The binder covers a patch of a FeoA family protein from Jonesia denitrificans that centers on an exposed strand. To one side lies a helix bearing leucine, methionine and arginine, and to the other lie further strands and a loop bearing phenylalanine. All structures and outcomes here are computational predictions, not assay results.

Target sequence: MSAQPSSGLKARLGSPNLTYFGLMLLADCPRGTIAHIRAVTAAPAHRQRLADMGLYPGQHISVLHDAPFGTRIIVVHRQRIAIDRDTTCHISVDLTQKDPS

Starting binder: GIERDEWNLIRKGKTYKAVLFIDKETEEMALFVYDENGKLVPIEEEPELFDEERGIYAFRASDGKYFIVDLLPNGEVDIFFADSEEKAKKYLQ

Co-folded model of the target and the binder:
């Protein structure tokens, strides 16, 4: 019986879109990663300032690398942002997974 | 030519915009920093602490904090905070 347990590989098949949801803090996001902001937790005035620079739910970001003193460097809208660790611990992200289109 | 680069910095619940100008031929640089209200943060015109071989320059602000400009080997530039002279010195050593 070699029917193949076809891998459902679906591949096959059914299609779908293969959606991956990575739930993590911006502080823990691997370097070189493209992600979407899921949530930003901060006092209202600070949250608004973060949003004004593009840090709001749904926004696409890239994580470049780390600088000293717990600073993380990211790119939003082609602008670089140096963010302290406390702030990155209050921003959650979802990793982006490309769909075949 | 003079290159201009803009950065946003976020630290301890505050946001800043930094604008760095570098003359690539003379390697002179000028750093301007604005707080979240758009007001110019007083910083010393020349870096108080620096290491030219590593490309690291620390500009002292009037409140005792430092803005560090790090000219990375790959041609990129990092701009970030050190909260004290002690931390700035530690990075330069």

The binder's first strand pairs with the backbone of target R80, A82 and D84, while its seventh strand and helix cover target P68 and F69. Residues belong to the binder unless marked as the target's. Each variant is compared with the parent sequence, the best design up to that point.

## Variant 1

Problem: What follows from N37->Q in a loop and Y91->I in the helix?

Solution: The pair is predicted to be deleterious. Neither residue at 37 has a steady target contact. I91 meets target P68 and F69 as tyrosine does, but F80 loses target F69. An aromatic ring may suit this patch better, though the swaps are not separated.

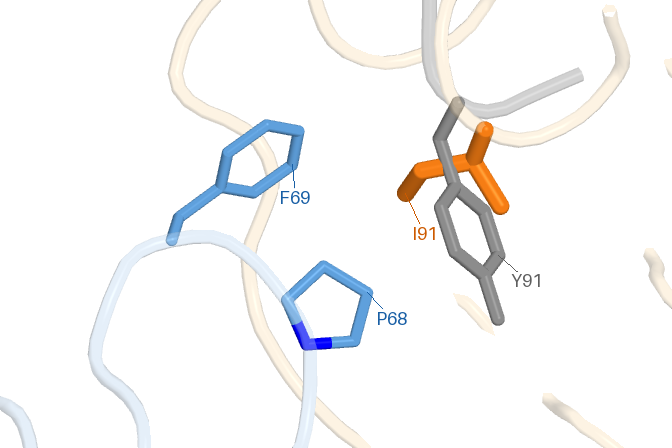
Y91->I beside target P68 and F69, with the old side chain gray, the new one orange and target residues blue. Throughout, dashed lines are the polar contacts of just the one model drawn; the text counts only contacts that most of the models share.

## Variant 2

Problem: How do W7->Q in the first strand, G13->L in the following loop and E76->Y in the seventh strand fare?

Solution: The calculation disfavors them and finds no reliable pose. In the parent sequence, W7 rests on target I73, R80 and A82, G13 hydrogen-bonds to target H46, and E76 forms a salt bridge with target R80. Losing nonpolar surface or negative charge could be responsible.

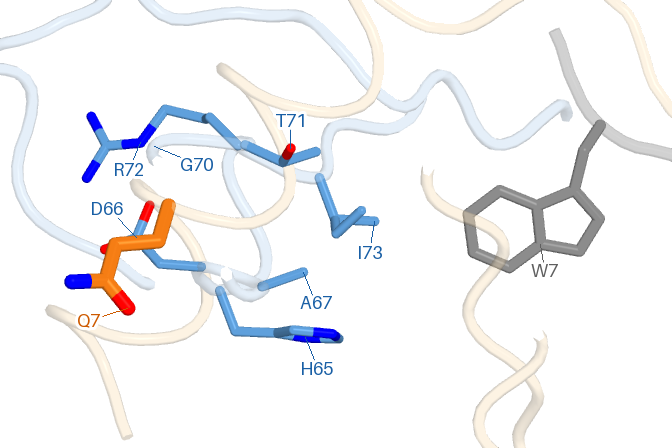
W7->Q overlaid on the parent pose, near target H65, T71 and I73.

## Variant 3

Problem: What does W7->M do alone?

Solution: It is predicted to be beneficial and enters the parent sequence. Methionine retains target I73, R80 and A82. The binder shifts, bringing L9, R11 and L20 against target A82, D84 and I73, respectively, while N8 and I10 lose some contacts. A slimmer, flexible side chain probably lets the surfaces settle together.

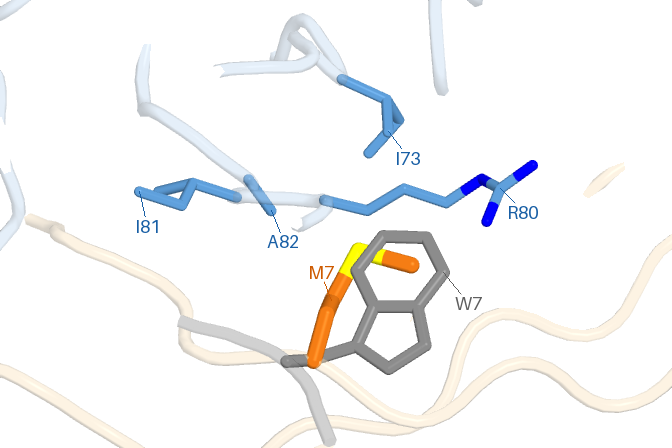
W7->M with target I73, R80, I81 and A82.

## Variant 4

Problem: What happens with M7->I and R11->Q in the first strand, plus G13->M?

Solution: They are strongly disfavored, and the binder cannot be placed with confidence. The swaps alter M7's packing surface, R11's contact with target D84 and the glycine whose backbone now bonds to target R49. No single cause can be assigned.

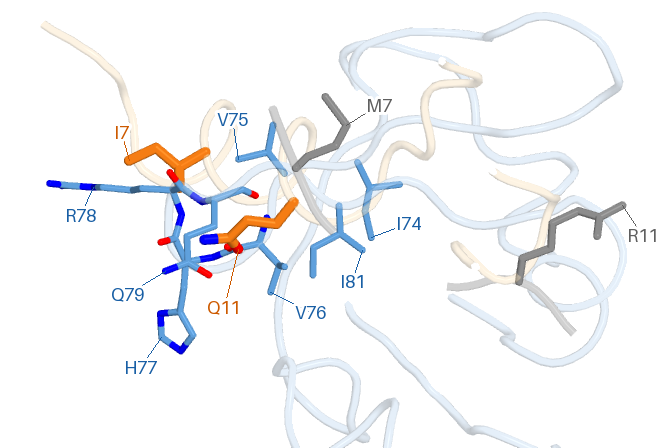
M7->I and R11->Q overlaid on the parent pose, near target I74, Q79 and I81.

## Variant 5

Problem: How does the binder respond to first-strand N8->Q and L9->F, with E44->T in a loop?

Solution: The set is predicted to be strongly deleterious, leaving the pose uncertain. Beforehand, N8 touches target M53, L9 touches target A82, and E44 meets target F69 and T71. Larger side chains may crowd the paired strands.

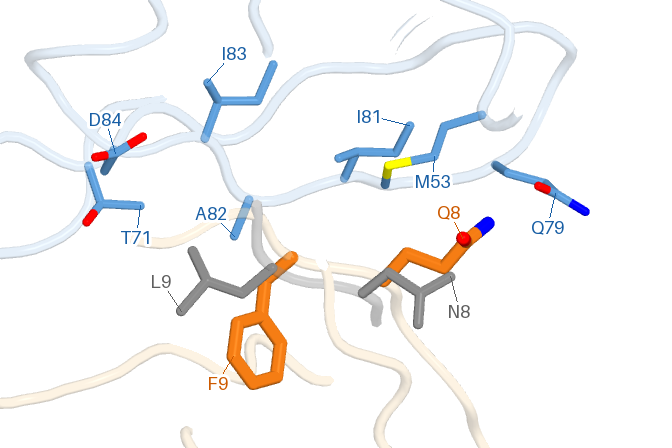
N8->Q and L9->F with target M53, I81 and A82.

## Variant 6

Problem: What is the effect of L9->V by itself?

Solution: It is disfavored. Valine still meets target A82, but the binder moves. M7 and N8 gain target I81 and I10 gains target I83, while D5, L20 and M29 lose target R80, I73 and H65, respectively. The losses appear to outweigh the gains here.

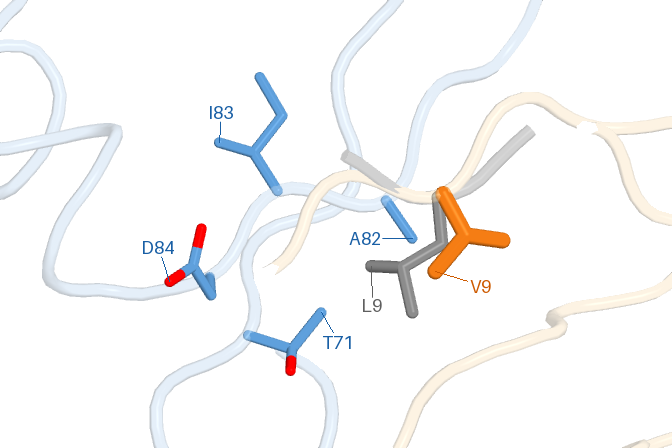
L9->V with target T71, A82, I83 and D84.

## Variant 7

Problem: What comes of L9->Q and E44->S, with F59->L in the fifth strand?

Solution: The calculation strongly disfavors them and yields no dependable pose. A polar amide replaces the leucine against target A82, and both other swaps shrink side chains that touch target F69. Reduced packing at either site is a plausible cause.

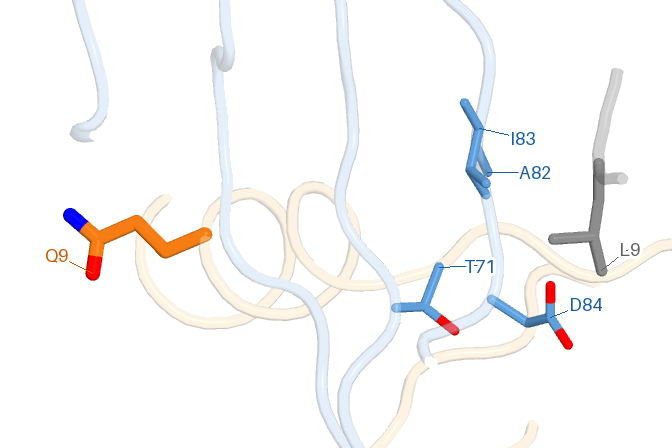
L9->Q overlaid on the parent pose, near target T71 and A82.

## Variant 8

Problem: How do first-strand D5->L and L9->A combine with third-strand M29->Q?

Solution: They are predicted to be strongly deleterious. In a shifted pose, position 5 loses its salt bridge to target R80, position 29 leaves target H65, and alanine only grazes target A82. The rearrangement resembles variant 6, with even less side chain at 9, which may add to the cost.

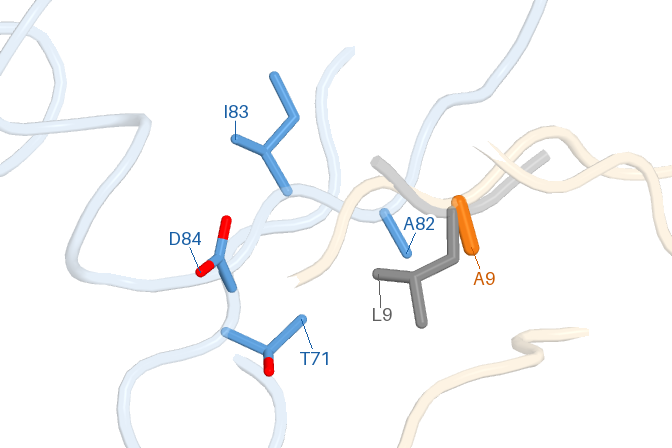
L9->A with target T71, A82, I83 and D84.

## Variant 9

Problem: What results from first-strand I10->Y with the loop swaps G13->W and E44->L?

Solution: The variant is strongly disfavored, with no trustworthy pose. I10 ordinarily nestles among target L50, M53 and I81, where tyrosine may not fit. Tryptophan could also disturb the loop at target R49, and leucine cannot supply E44's hydrogen bond to target T71.

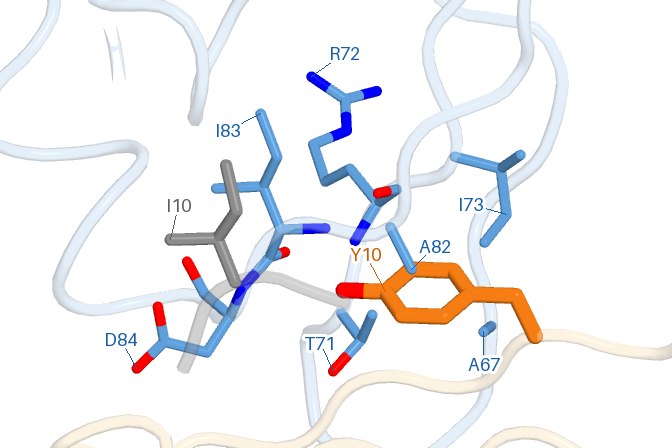
I10->Y overlaid on the parent pose, near target I73, A82 and I83.

## Variant 10

Problem: What if N8->F accompanies L9->V?

Solution: The pair is predicted to be strongly deleterious. F8 keeps asparagine's contact with target M53 and its backbone pairing with target A82, which V9 also still touches. These unchanged contacts do not explain the result.

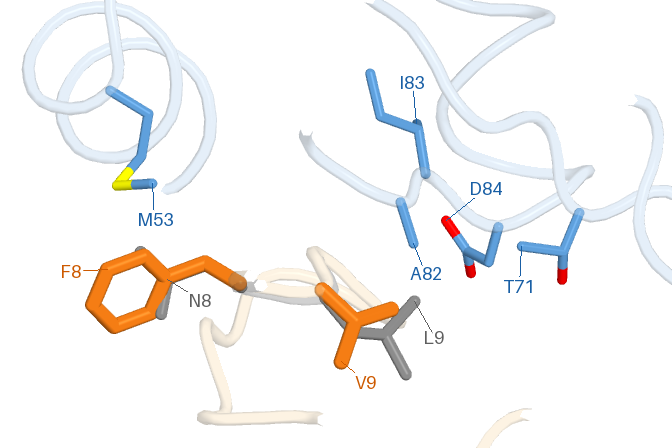
N8->F and L9->V with target M53 and A82.

## Variant 11

Problem: What if F81->M, in the seventh strand, accompanies L9->V?

Solution: The calculation favors this pair, and both swaps join the parent sequence. V9 stays on target A82, with the same gains and losses elsewhere as in variant 6, so F81->M makes the difference. F81 has no steady target contact and M81 merely brushes target F69, suggesting an indirect effect through the binder's own packing.

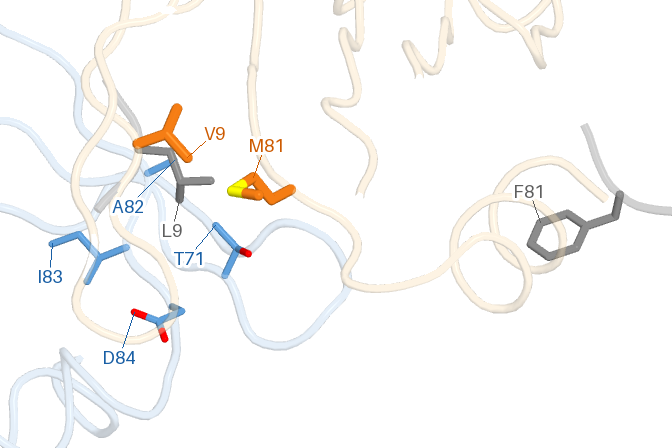
L9->V and F81->M with target T71, A82, I83 and D84.

## Variant 12

Problem: What does K87->Q in the helix do?

Solution: It is predicted to be neutral and is not kept. Both side chains lie against target F69, so this contact apparently needs no positive charge.

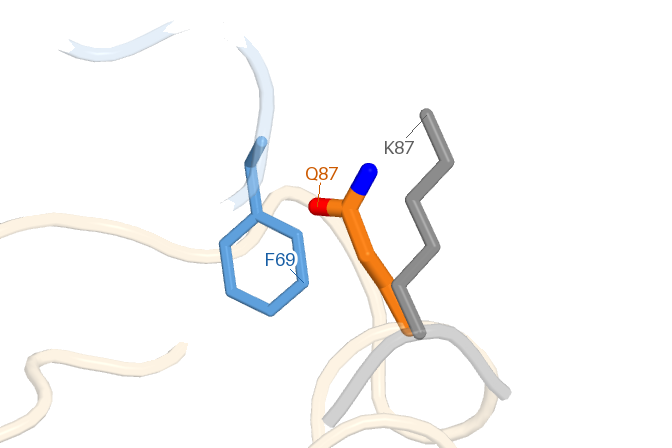
K87->Q beside target F69.

## Variant 13

Problem: How do T15->H, L72->Y and F80->W, in the second, sixth and seventh strands, fare?

Solution: They are disfavored. H15 keeps target M53 but loses target R49, while Y72 meets target H65 more fully than leucine. W80 retains target A67, P68, F69 and T71, yet binder A82 and Y91 lose target F69. The larger ring may displace its neighbors.

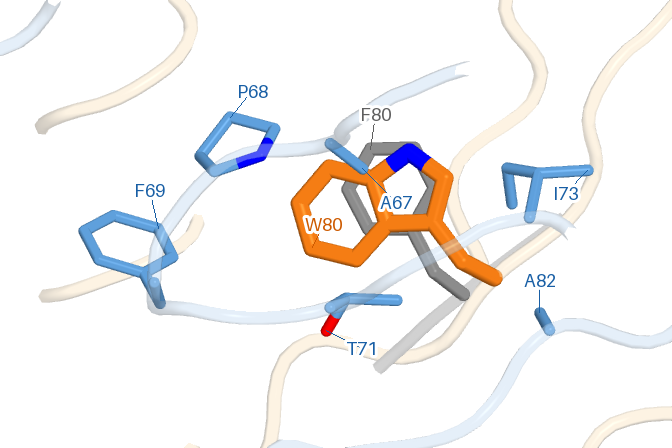
F80->W with target A67, P68, F69 and T71.

## Variant 14

Problem: What follows from D5->F, N8->F and K87->Q together?

Solution: They are predicted to be beneficial, and all three carry forward. Position 5 has no steady target contact before or after, and Q87 stays on target F69. F8 keeps target M53 and I81, adds target Q79 and regains backbone pairing with target R80. E6 also gains a hydrogen bond to target Q79. Longer strand pairing may explain the gain, but N8->F is not isolated, and variant 10 suggests that any benefit depends on context.

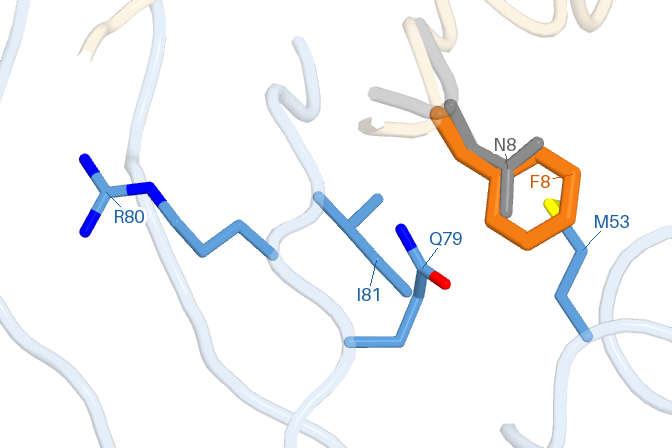
N8->F with target M53, Q79, R80 and I81.

## Variant 15

Problem: What is the effect of F8->L with seventh-strand D78->E?

Solution: The calculation strongly disfavors the pair. L8 keeps phenylalanine's partners. E78 still bonds to target H65 and R80 but leaves target I73, and V77 loses its backbone hydrogen bond to target R80. Such modest changes hardly explain so large a drop, though exact shape and reach may matter.

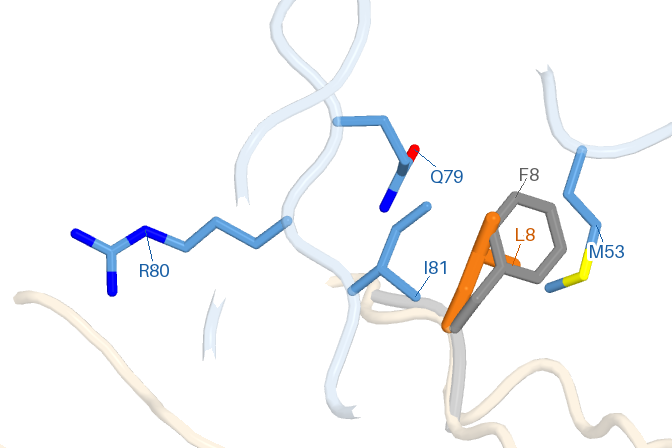
F8->L with target M53, Q79, R80 and I81.

## Variant 16

Problem: How do the loop swaps G13->K and L40->E fare?

Solution: They are predicted to be neutral, so the parent sequence stands. K13 preserves the backbone bond to target R49 and adds contact with target H46, without evident gain. Position 40 has no lasting target contact either way.

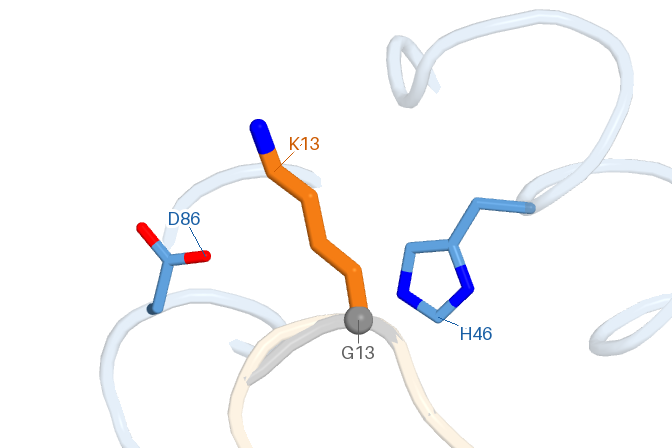
G13->K with target H46 and D86.

## Variant 17

Problem: What about G13->K with I22->L and D51->N, in the second and fourth strands?

Solution: This set is also predicted to be neutral and is not retained. K13 meets target H46 but loses the bond to target R49, while R11 gains target D84 and V9 loses target A82. These changes may cancel. Positions 22 and 51 make no steady target contact.

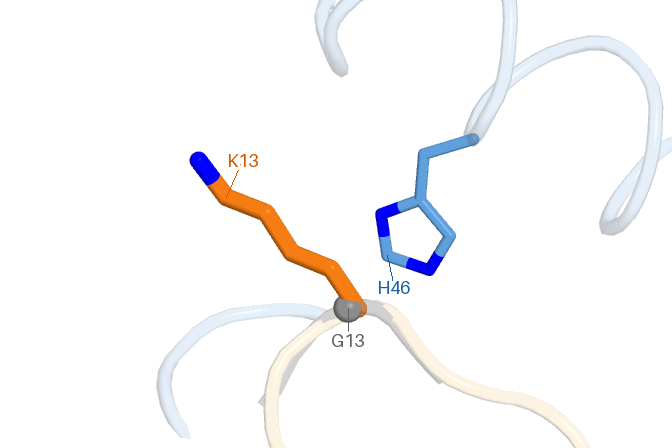
G13->K beside target H46.

## Variant 18

Problem: What do E76->A and F80->Q do in the seventh strand?

Solution: They are predicted to be strongly deleterious. Alanine removes a salt bridge to target R80. Glutamine gives up the ring's packing against target A67, P68 and F69 for a hydrogen bond and contact with target T71, which apparently cannot repay the combined losses.

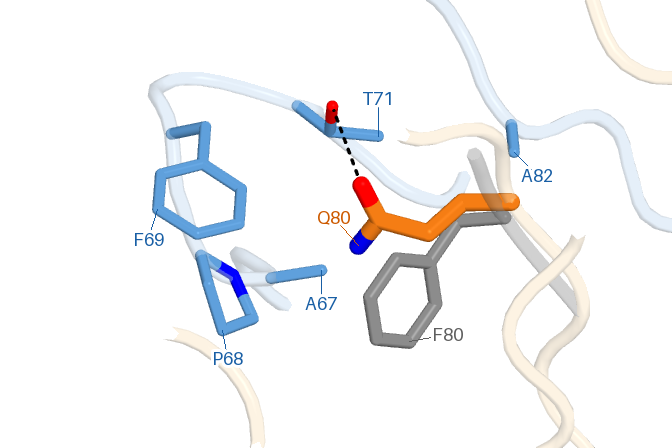
F80->Q with target A67, P68, F69 and T71.

## The resulting design

Variant 14 is the overall best, strongly favored over the start and with a confidently predicted interface. It carries D5->F, W7->M, N8->F, L9->V, F81->M and K87->Q.

Final binder: GIERFEMFVIRKGKTYKAVLFIDKETEEMALFVYDENGKLVPIEEEPELFDEERGIYAFRASDGKYFIVDLLPNGEVDIFMADSEEQAKKYLQ

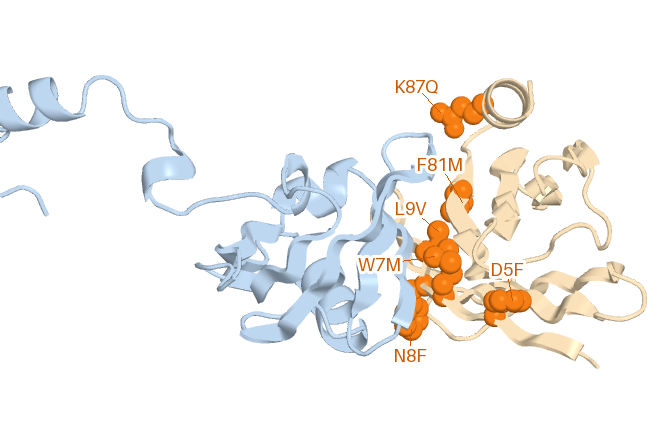
The final complex, with the target pale blue, the binder pale orange and side chains that differ from the start as orange spheres.

## What this target wants

The predictions favor a binder strand paired with target R80, A82 and D84 and lined with nonpolar side chains. Methionine is preferred to tryptophan at 7, and I10 fits among target L50, M53, I81 and I83. F8 and V9 depend on context, appearing in favored variants only alongside M81.

Beside this strand, the favored design places aromatic F80 and Y91 against target P68 and F69. Acidic E76 and D78 pair with target R80, and E36 with target R49. Position 87 accepts lysine or glutamine, and position 13 glycine or lysine.

The calculation disfavors variants with polar residues at 7, 9 or 80, alanine at 9, larger rings at 9, 10 or 80, or altered acids at 76 and 78. These warnings come from combined swaps, so each marks a likely risk rather than an isolated cause.